Scientist: The target is Replication protein A 70 kDa DNA-binding subunit B/D first OB fold domain-containing protein, from Arabidopsis lyrata subsp. lyrata.

Target sequence: MSQNSPHDITSDVDQPDVCVDFADLGPGMVTTRVKVRIIRRFVCPAYGARFVEFVLEDPKGQKIHAVIGGDVAQRFSSILIEGNCISDFVVRMALGRFRPSSHRFRLGSNALTSVNLIRPFSQSDNFHFAKFSDIKEGHLNPCFCVDLIGRLLVTFDFRRSESNRVNHRFFFQMKDRSGVRLIFRLPDVFVDSFMNERKKWIGDFQILIVRFAKLEVVEGNVTATTACTCTQFFFDHECPEFLVMRRFFTRK

Starting binder: MDPRLLRYFIEMDRALERGDLPRLIELARKAARVIREDNDDEITVSFRYVGDDETQRDVQLVLR

Every structure here, and every gain, loss or tie, is computed rather than measured.

Would changing the binder's M to F at position 1, N to V at 39 and E to R at 42 likely compromise its hold?

Colleague: Yes, the hold is predicted to loosen. F1 keeps methionine's partners, target F171 and R185, and R42 makes a backbone hydrogen bond with target S161. V39 settles against target R160, but that arginine loses its salt bridge to binder D41 and its hydrogen bond to binder I35, a possible cost.

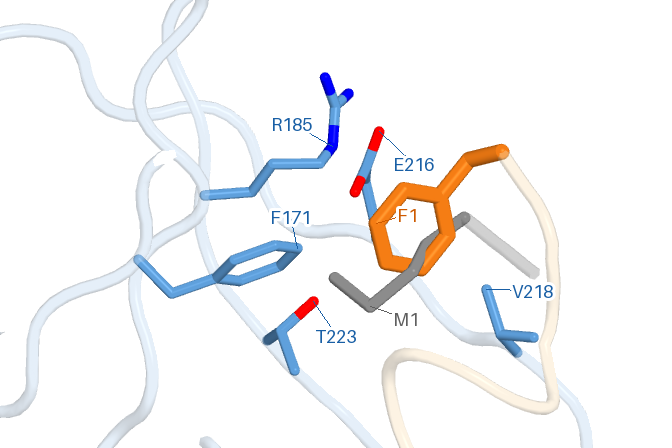
M to F at position 1 near target F171 and R185, with the old side chain gray, the new orange and target residues blue. Throughout, dashed lines are the polar contacts of just the one model drawn; the description keeps to bonds found in a majority of the models.

Scientist: What's the predicted verdict on N to D at position 39 and T to E at 44?

Colleague: Indifferent: no real change. The acids form salt bridges with target R160 and R159 respectively, but competing water may cancel the benefit.

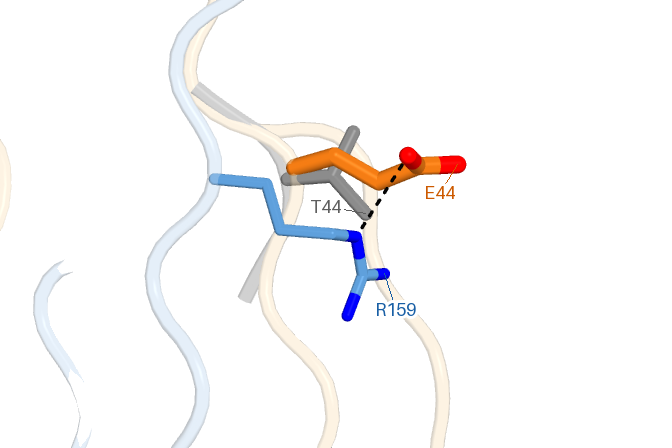
T to E at position 44 beside target R159.

Scientist: Would A to V at position 28, I to V at 43 and Y to P at 49 be expected to raise or lower predicted binding?

Colleague: Lower it, most likely. V28 reaches target F156, and V43 keeps target F158 while releasing R160. P49 loses tyrosine's contact with target V154; lacking a backbone NH, proline may also disturb the binder's first strand.

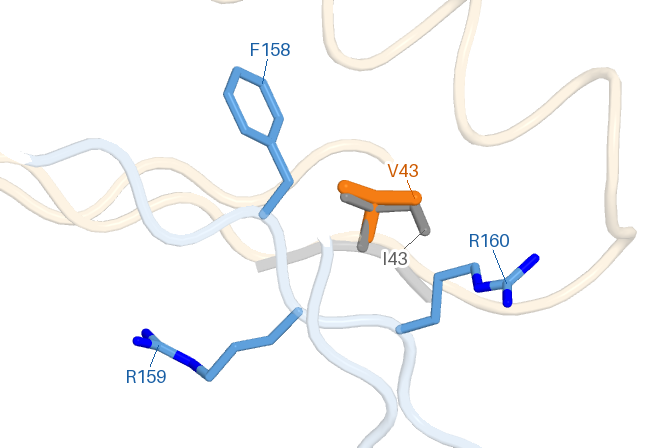
I to V at position 43 near target F158 and R160.

Scientist: Does V to L at position 50 leave predicted binding intact?

Colleague: Yes, and it improves it. Valine only grazes target R151 and D204, whereas the longer leucine reaches target F205, plausibly burying more hydrophobic surface. This variant becomes the current lead.

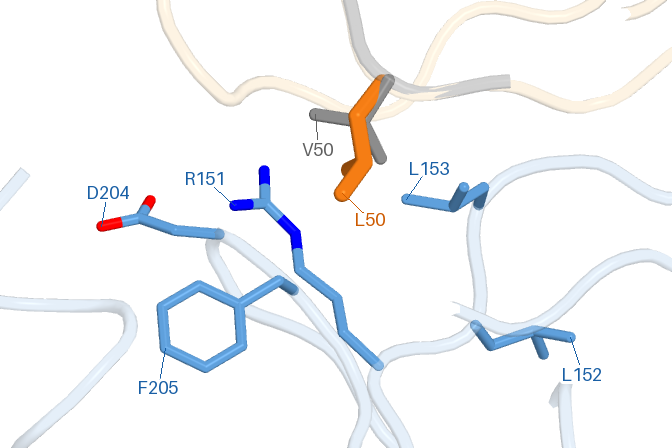
V to L at position 50 near target R151, D204 and F205.

Scientist: Is the binder predicted to be worse after D to E at position 13, L to W at 16 and E to D at 42?

Colleague: Yes, it is expected to bind worse. E13 trades a salt bridge with target R181 for a hydrogen bond to Q173, W16 spreads from target V154 onto F156, and D42 keeps its backbone bond. Binder P3 loses target V218 and E219, so the added bulk may shift the first helix.

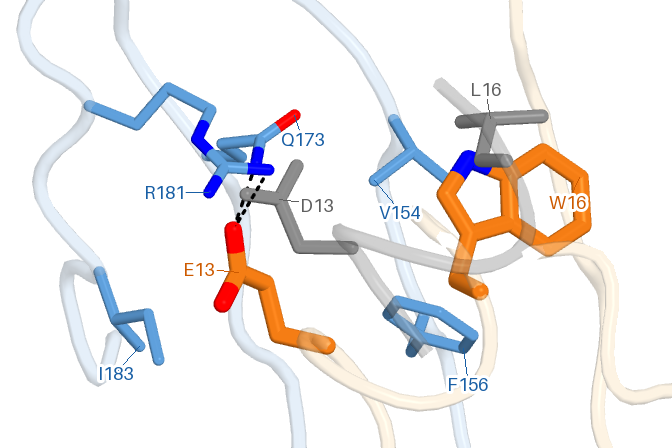
D to E at position 13 and L to W at 16 near target V154, F156, Q173 and R181.

Scientist: How would you classify the modelled effect of D to P at position 40?

Colleague: Detrimental. Neither loop residue steadily touches the target. Binder N39 gains contact with target R160 and binder E17 eases off target R181, which hardly explains the decline.

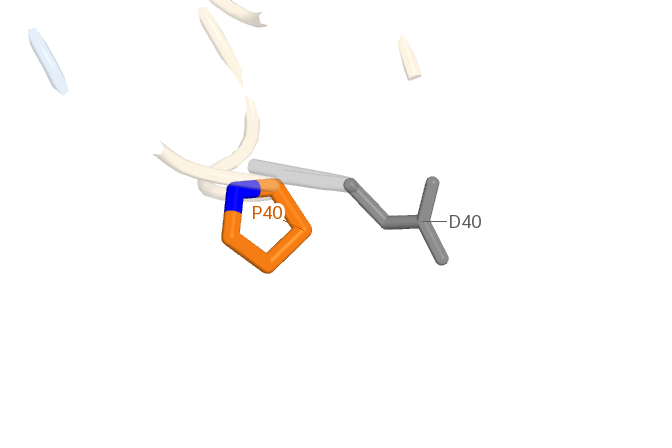
D to P at position 40, with no target residue close enough to draw.

Scientist: Would D to E at position 41 be expected to compromise the hold?

Colleague: Unlikely; it probably stays the same. The longer acid leaves target R160 and rests against the like-charged E162, so that salt bridge seems dispensable here.

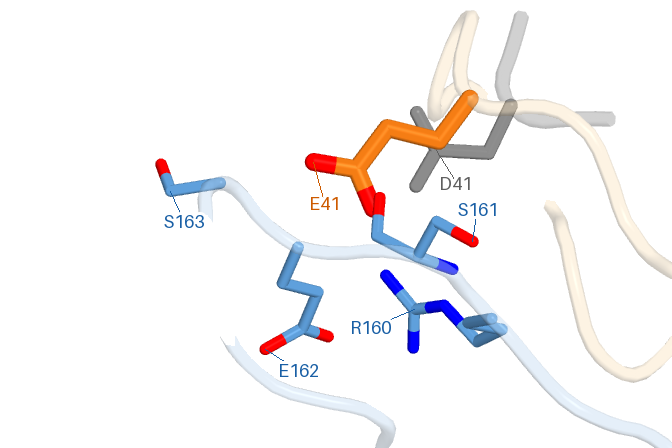
D to E at position 41 near target R160 and E162.

Scientist: What's the verdict on D to V at position 13, A to G at 31 and V to A at 45?

Colleague: No real change is predicted. V13 gives up the bridge to target R181, G31 nearly loses target F158, and A45 still touches that ring. New contacts, including binder M12 with F158, may compensate.

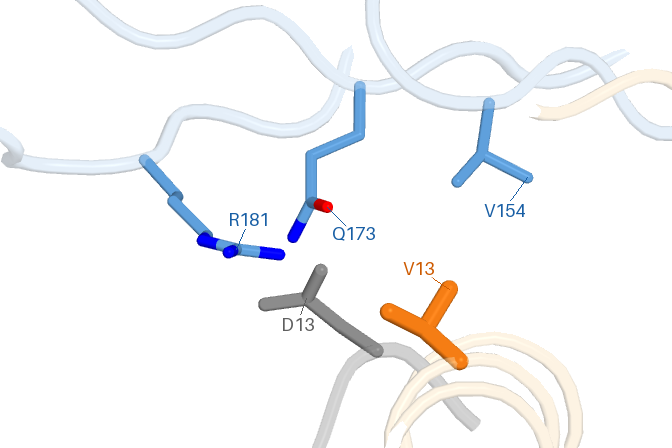
D to V at position 13 near target V154, Q173 and R181.

Scientist: Would I to V at position 10, M to L at 12 and E to K at 54 raise or lower predicted binding?

Colleague: Lower it, most likely. V10 loses faint contacts with target I183 and N221, and L12 retains target F156. K54 brushes target K252, possibly causing repulsion, though no single cause is clear.

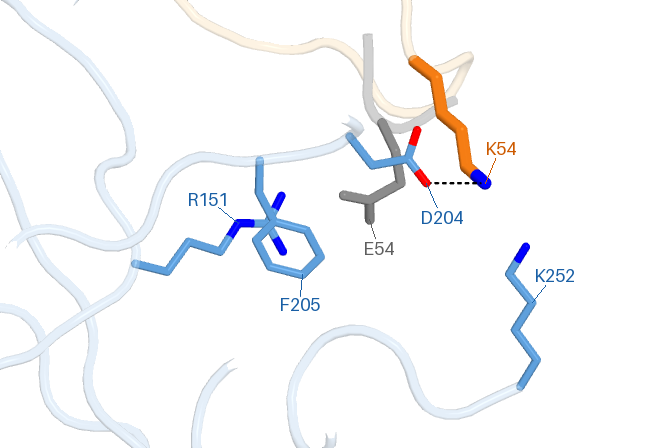
E to K at position 54 near target R151 and K252.

Scientist: Do D to V at position 13, E to Q at 17 and S to T at 46 leave modelled binding intact?

Colleague: Yes, and predicted binding improves. Both salt bridges to target R181 go, but V13 now nestles against target F156, Q173 and I183, and Q17 still touches R181. T46 keeps the backbone bond to target D157, and threonine suits strands. The credit can't be divided; all three enter the current lead.

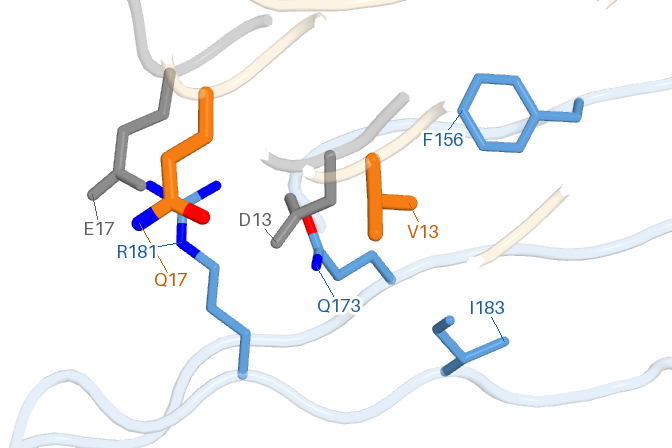
D to V at position 13 and E to Q at 17 near target F156, Q173, R181 and I183.

Scientist: Is the binder expected to be worse after L to F at position 6, A to P at 31 and E to L at 42?

Colleague: Yes, far worse in the prediction, which settles on no reliable arrangement. In the current lead, L6 meets target V218 and T223, A31 meets F158, and E42 bonds to the S161 backbone. Proline could break the second helix, but that is inference.

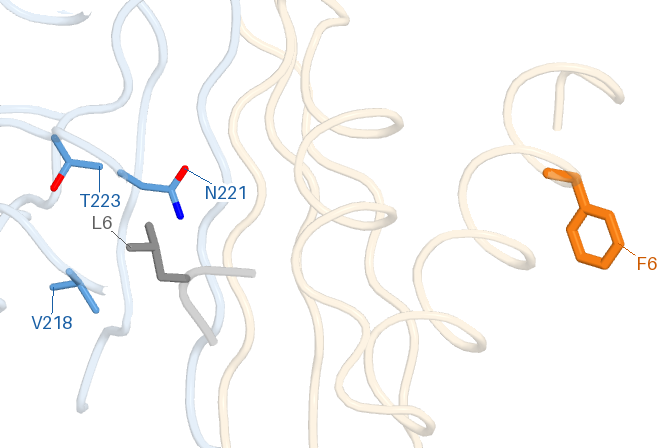
L to F at position 6, laid onto the earlier design's pose, near target V218, N221 and T223.

Scientist: How would you classify L to V at position 16, D to E at 41 and I to E at 43?

Colleague: Strongly detrimental, as modelled, and the binder's placement is uncertain. The substitution at 41 is neutral alone, so suspicion falls on shortening L16, which covers target V154, or putting a charge against target F158 at position 43.

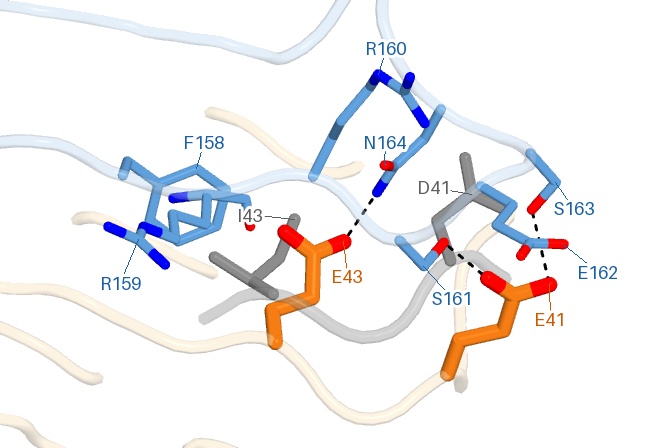
I to E at position 43 and D to E at 41 near target F158, R160 and E162.

Scientist: Would Q to H at position 17, N to M at 39 and D to E at 41 compromise the predicted hold?

Colleague: Unlikely; it probably holds steady. H17 hydrogen-bonds to target R181, M39 only skims target R160, as asparagine does, and E41 forms a salt bridge with R160. Extra polar pairing again seems to add little.

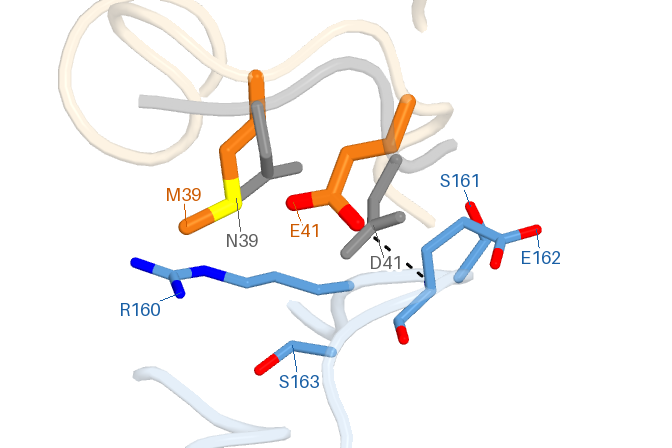
D to E at position 41 and N to M at 39 near target R160 and E162.

Scientist: What's the verdict on I to V at position 35, N to G at 39 and D to P at 40?

Colleague: Favorable: stronger predicted binding, and all three join the current lead. V35 keeps target F158 and R169, while G39 and P40 make no lasting target contact, so contacts don't explain it. Proline alone is unfavorable; perhaps a neighboring glycine lets the loop accommodate it.

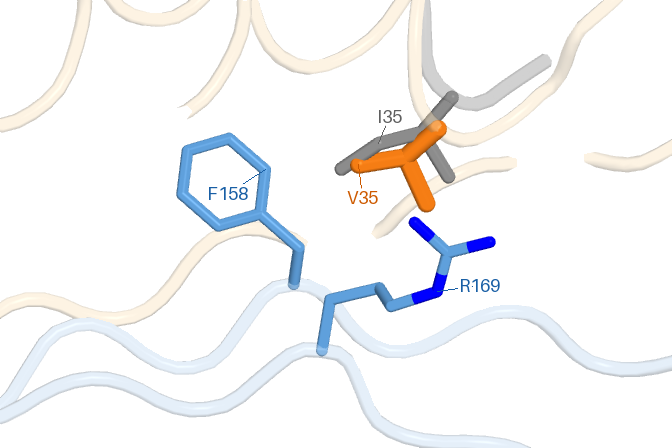
I to V at position 35 near target F158 and R169.

Scientist: Would A to V at position 28 and I to V at 43 raise or lower computed binding?

Colleague: Raise it, most likely, making this the current lead. V28 presses on target F158, which alanine scarcely reaches, and V43 keeps that ring while releasing R160. The pair may fit around F158 better, and it points to P49 as the earlier liability, though the background differs.

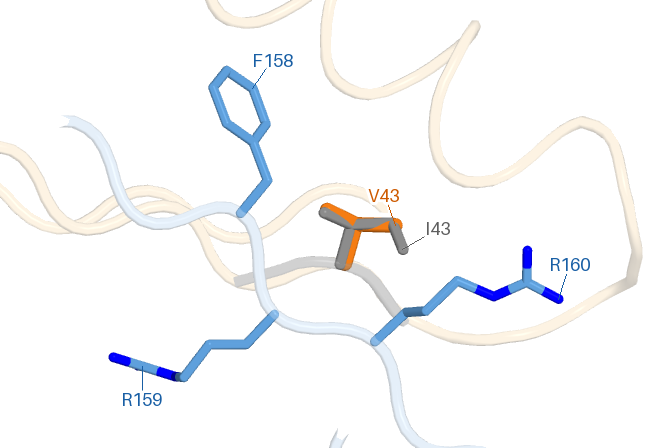
I to V at position 43 near target F158, R159 and R160.

Scientist: Does F to Y at position 47 leave predicted binding intact?

Colleague: Yes, essentially untouched. Either ring lies against target F156, and the hydroxyl finds no target partner.

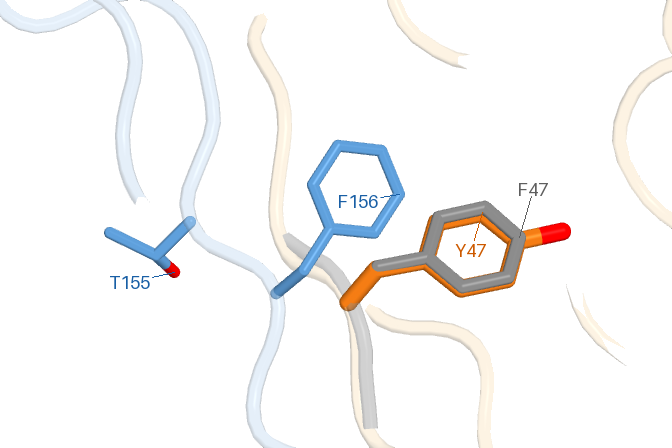
F to Y at position 47 beside target T155 and F156.

Scientist: Is the binder expected to be worse after L to K at position 16 and Q to W at 17?

Colleague: Yes, it is predicted to bind far worse. W17 adds target L153 and a hydrogen bond to Q173, but K16 abandons target V154. Binder F9 and M12 also lose target F158, and binder L24 loses F156, suggesting a disrupted hydrophobic center.

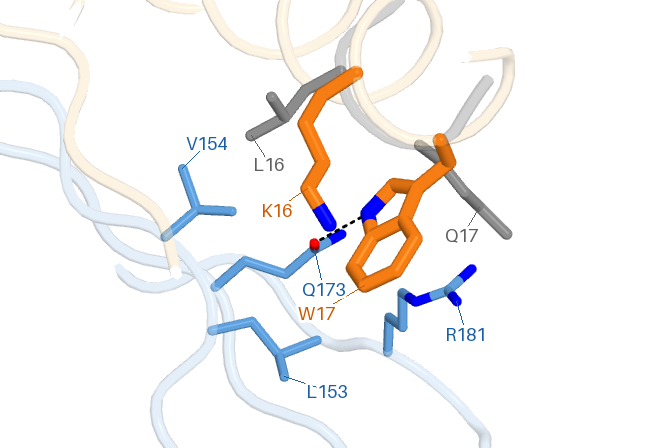
Q to W at position 17 and L to K at 16 near target L153, V154, Q173 and R181.

Scientist: Which design is best overall?

Colleague: The one carrying V13, Q17, V28, V35, G39, P40, V43, T46 and L50. It is predicted to bind far better than the start, with a confidently modelled interface.

Final binder: MDPRLLRYFIEMVRALQRGDLPRLIELVRKAARVVREDGPDEVTVTFRYLGDDETQRDVQLVLR

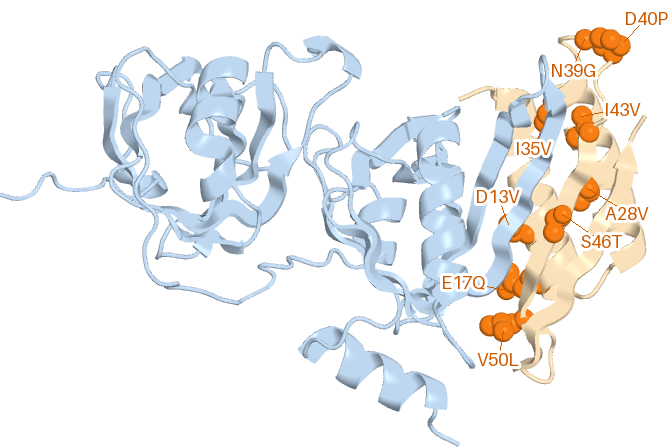
The final complex, with the target pale blue, the binder pale orange and side chains that differ from the start as orange spheres.

Scientist: What does this target want from a binder?

Colleague: The predictions favor hydrophobic cover for its V154, F156 and F158. Binder L16 and Y49 meet V154; M12, L24 and an aromatic at 47 meet F156; and F9, M12 and small nonpolar residues at 28, 31, 32, 35, 43 and 45 surround F158. Binder positions 44, 46, 48 and 50 pair with the target's strand through their backbones. Leucine is favored at 50 and, in combination, valine at 13 and glutamine at 17, while extra salt bridges bring little.

The predictions argue against replacing L16, a charge at 43, and proline at helical 31 or strand position 49, although each warning comes from variants with several substitutions.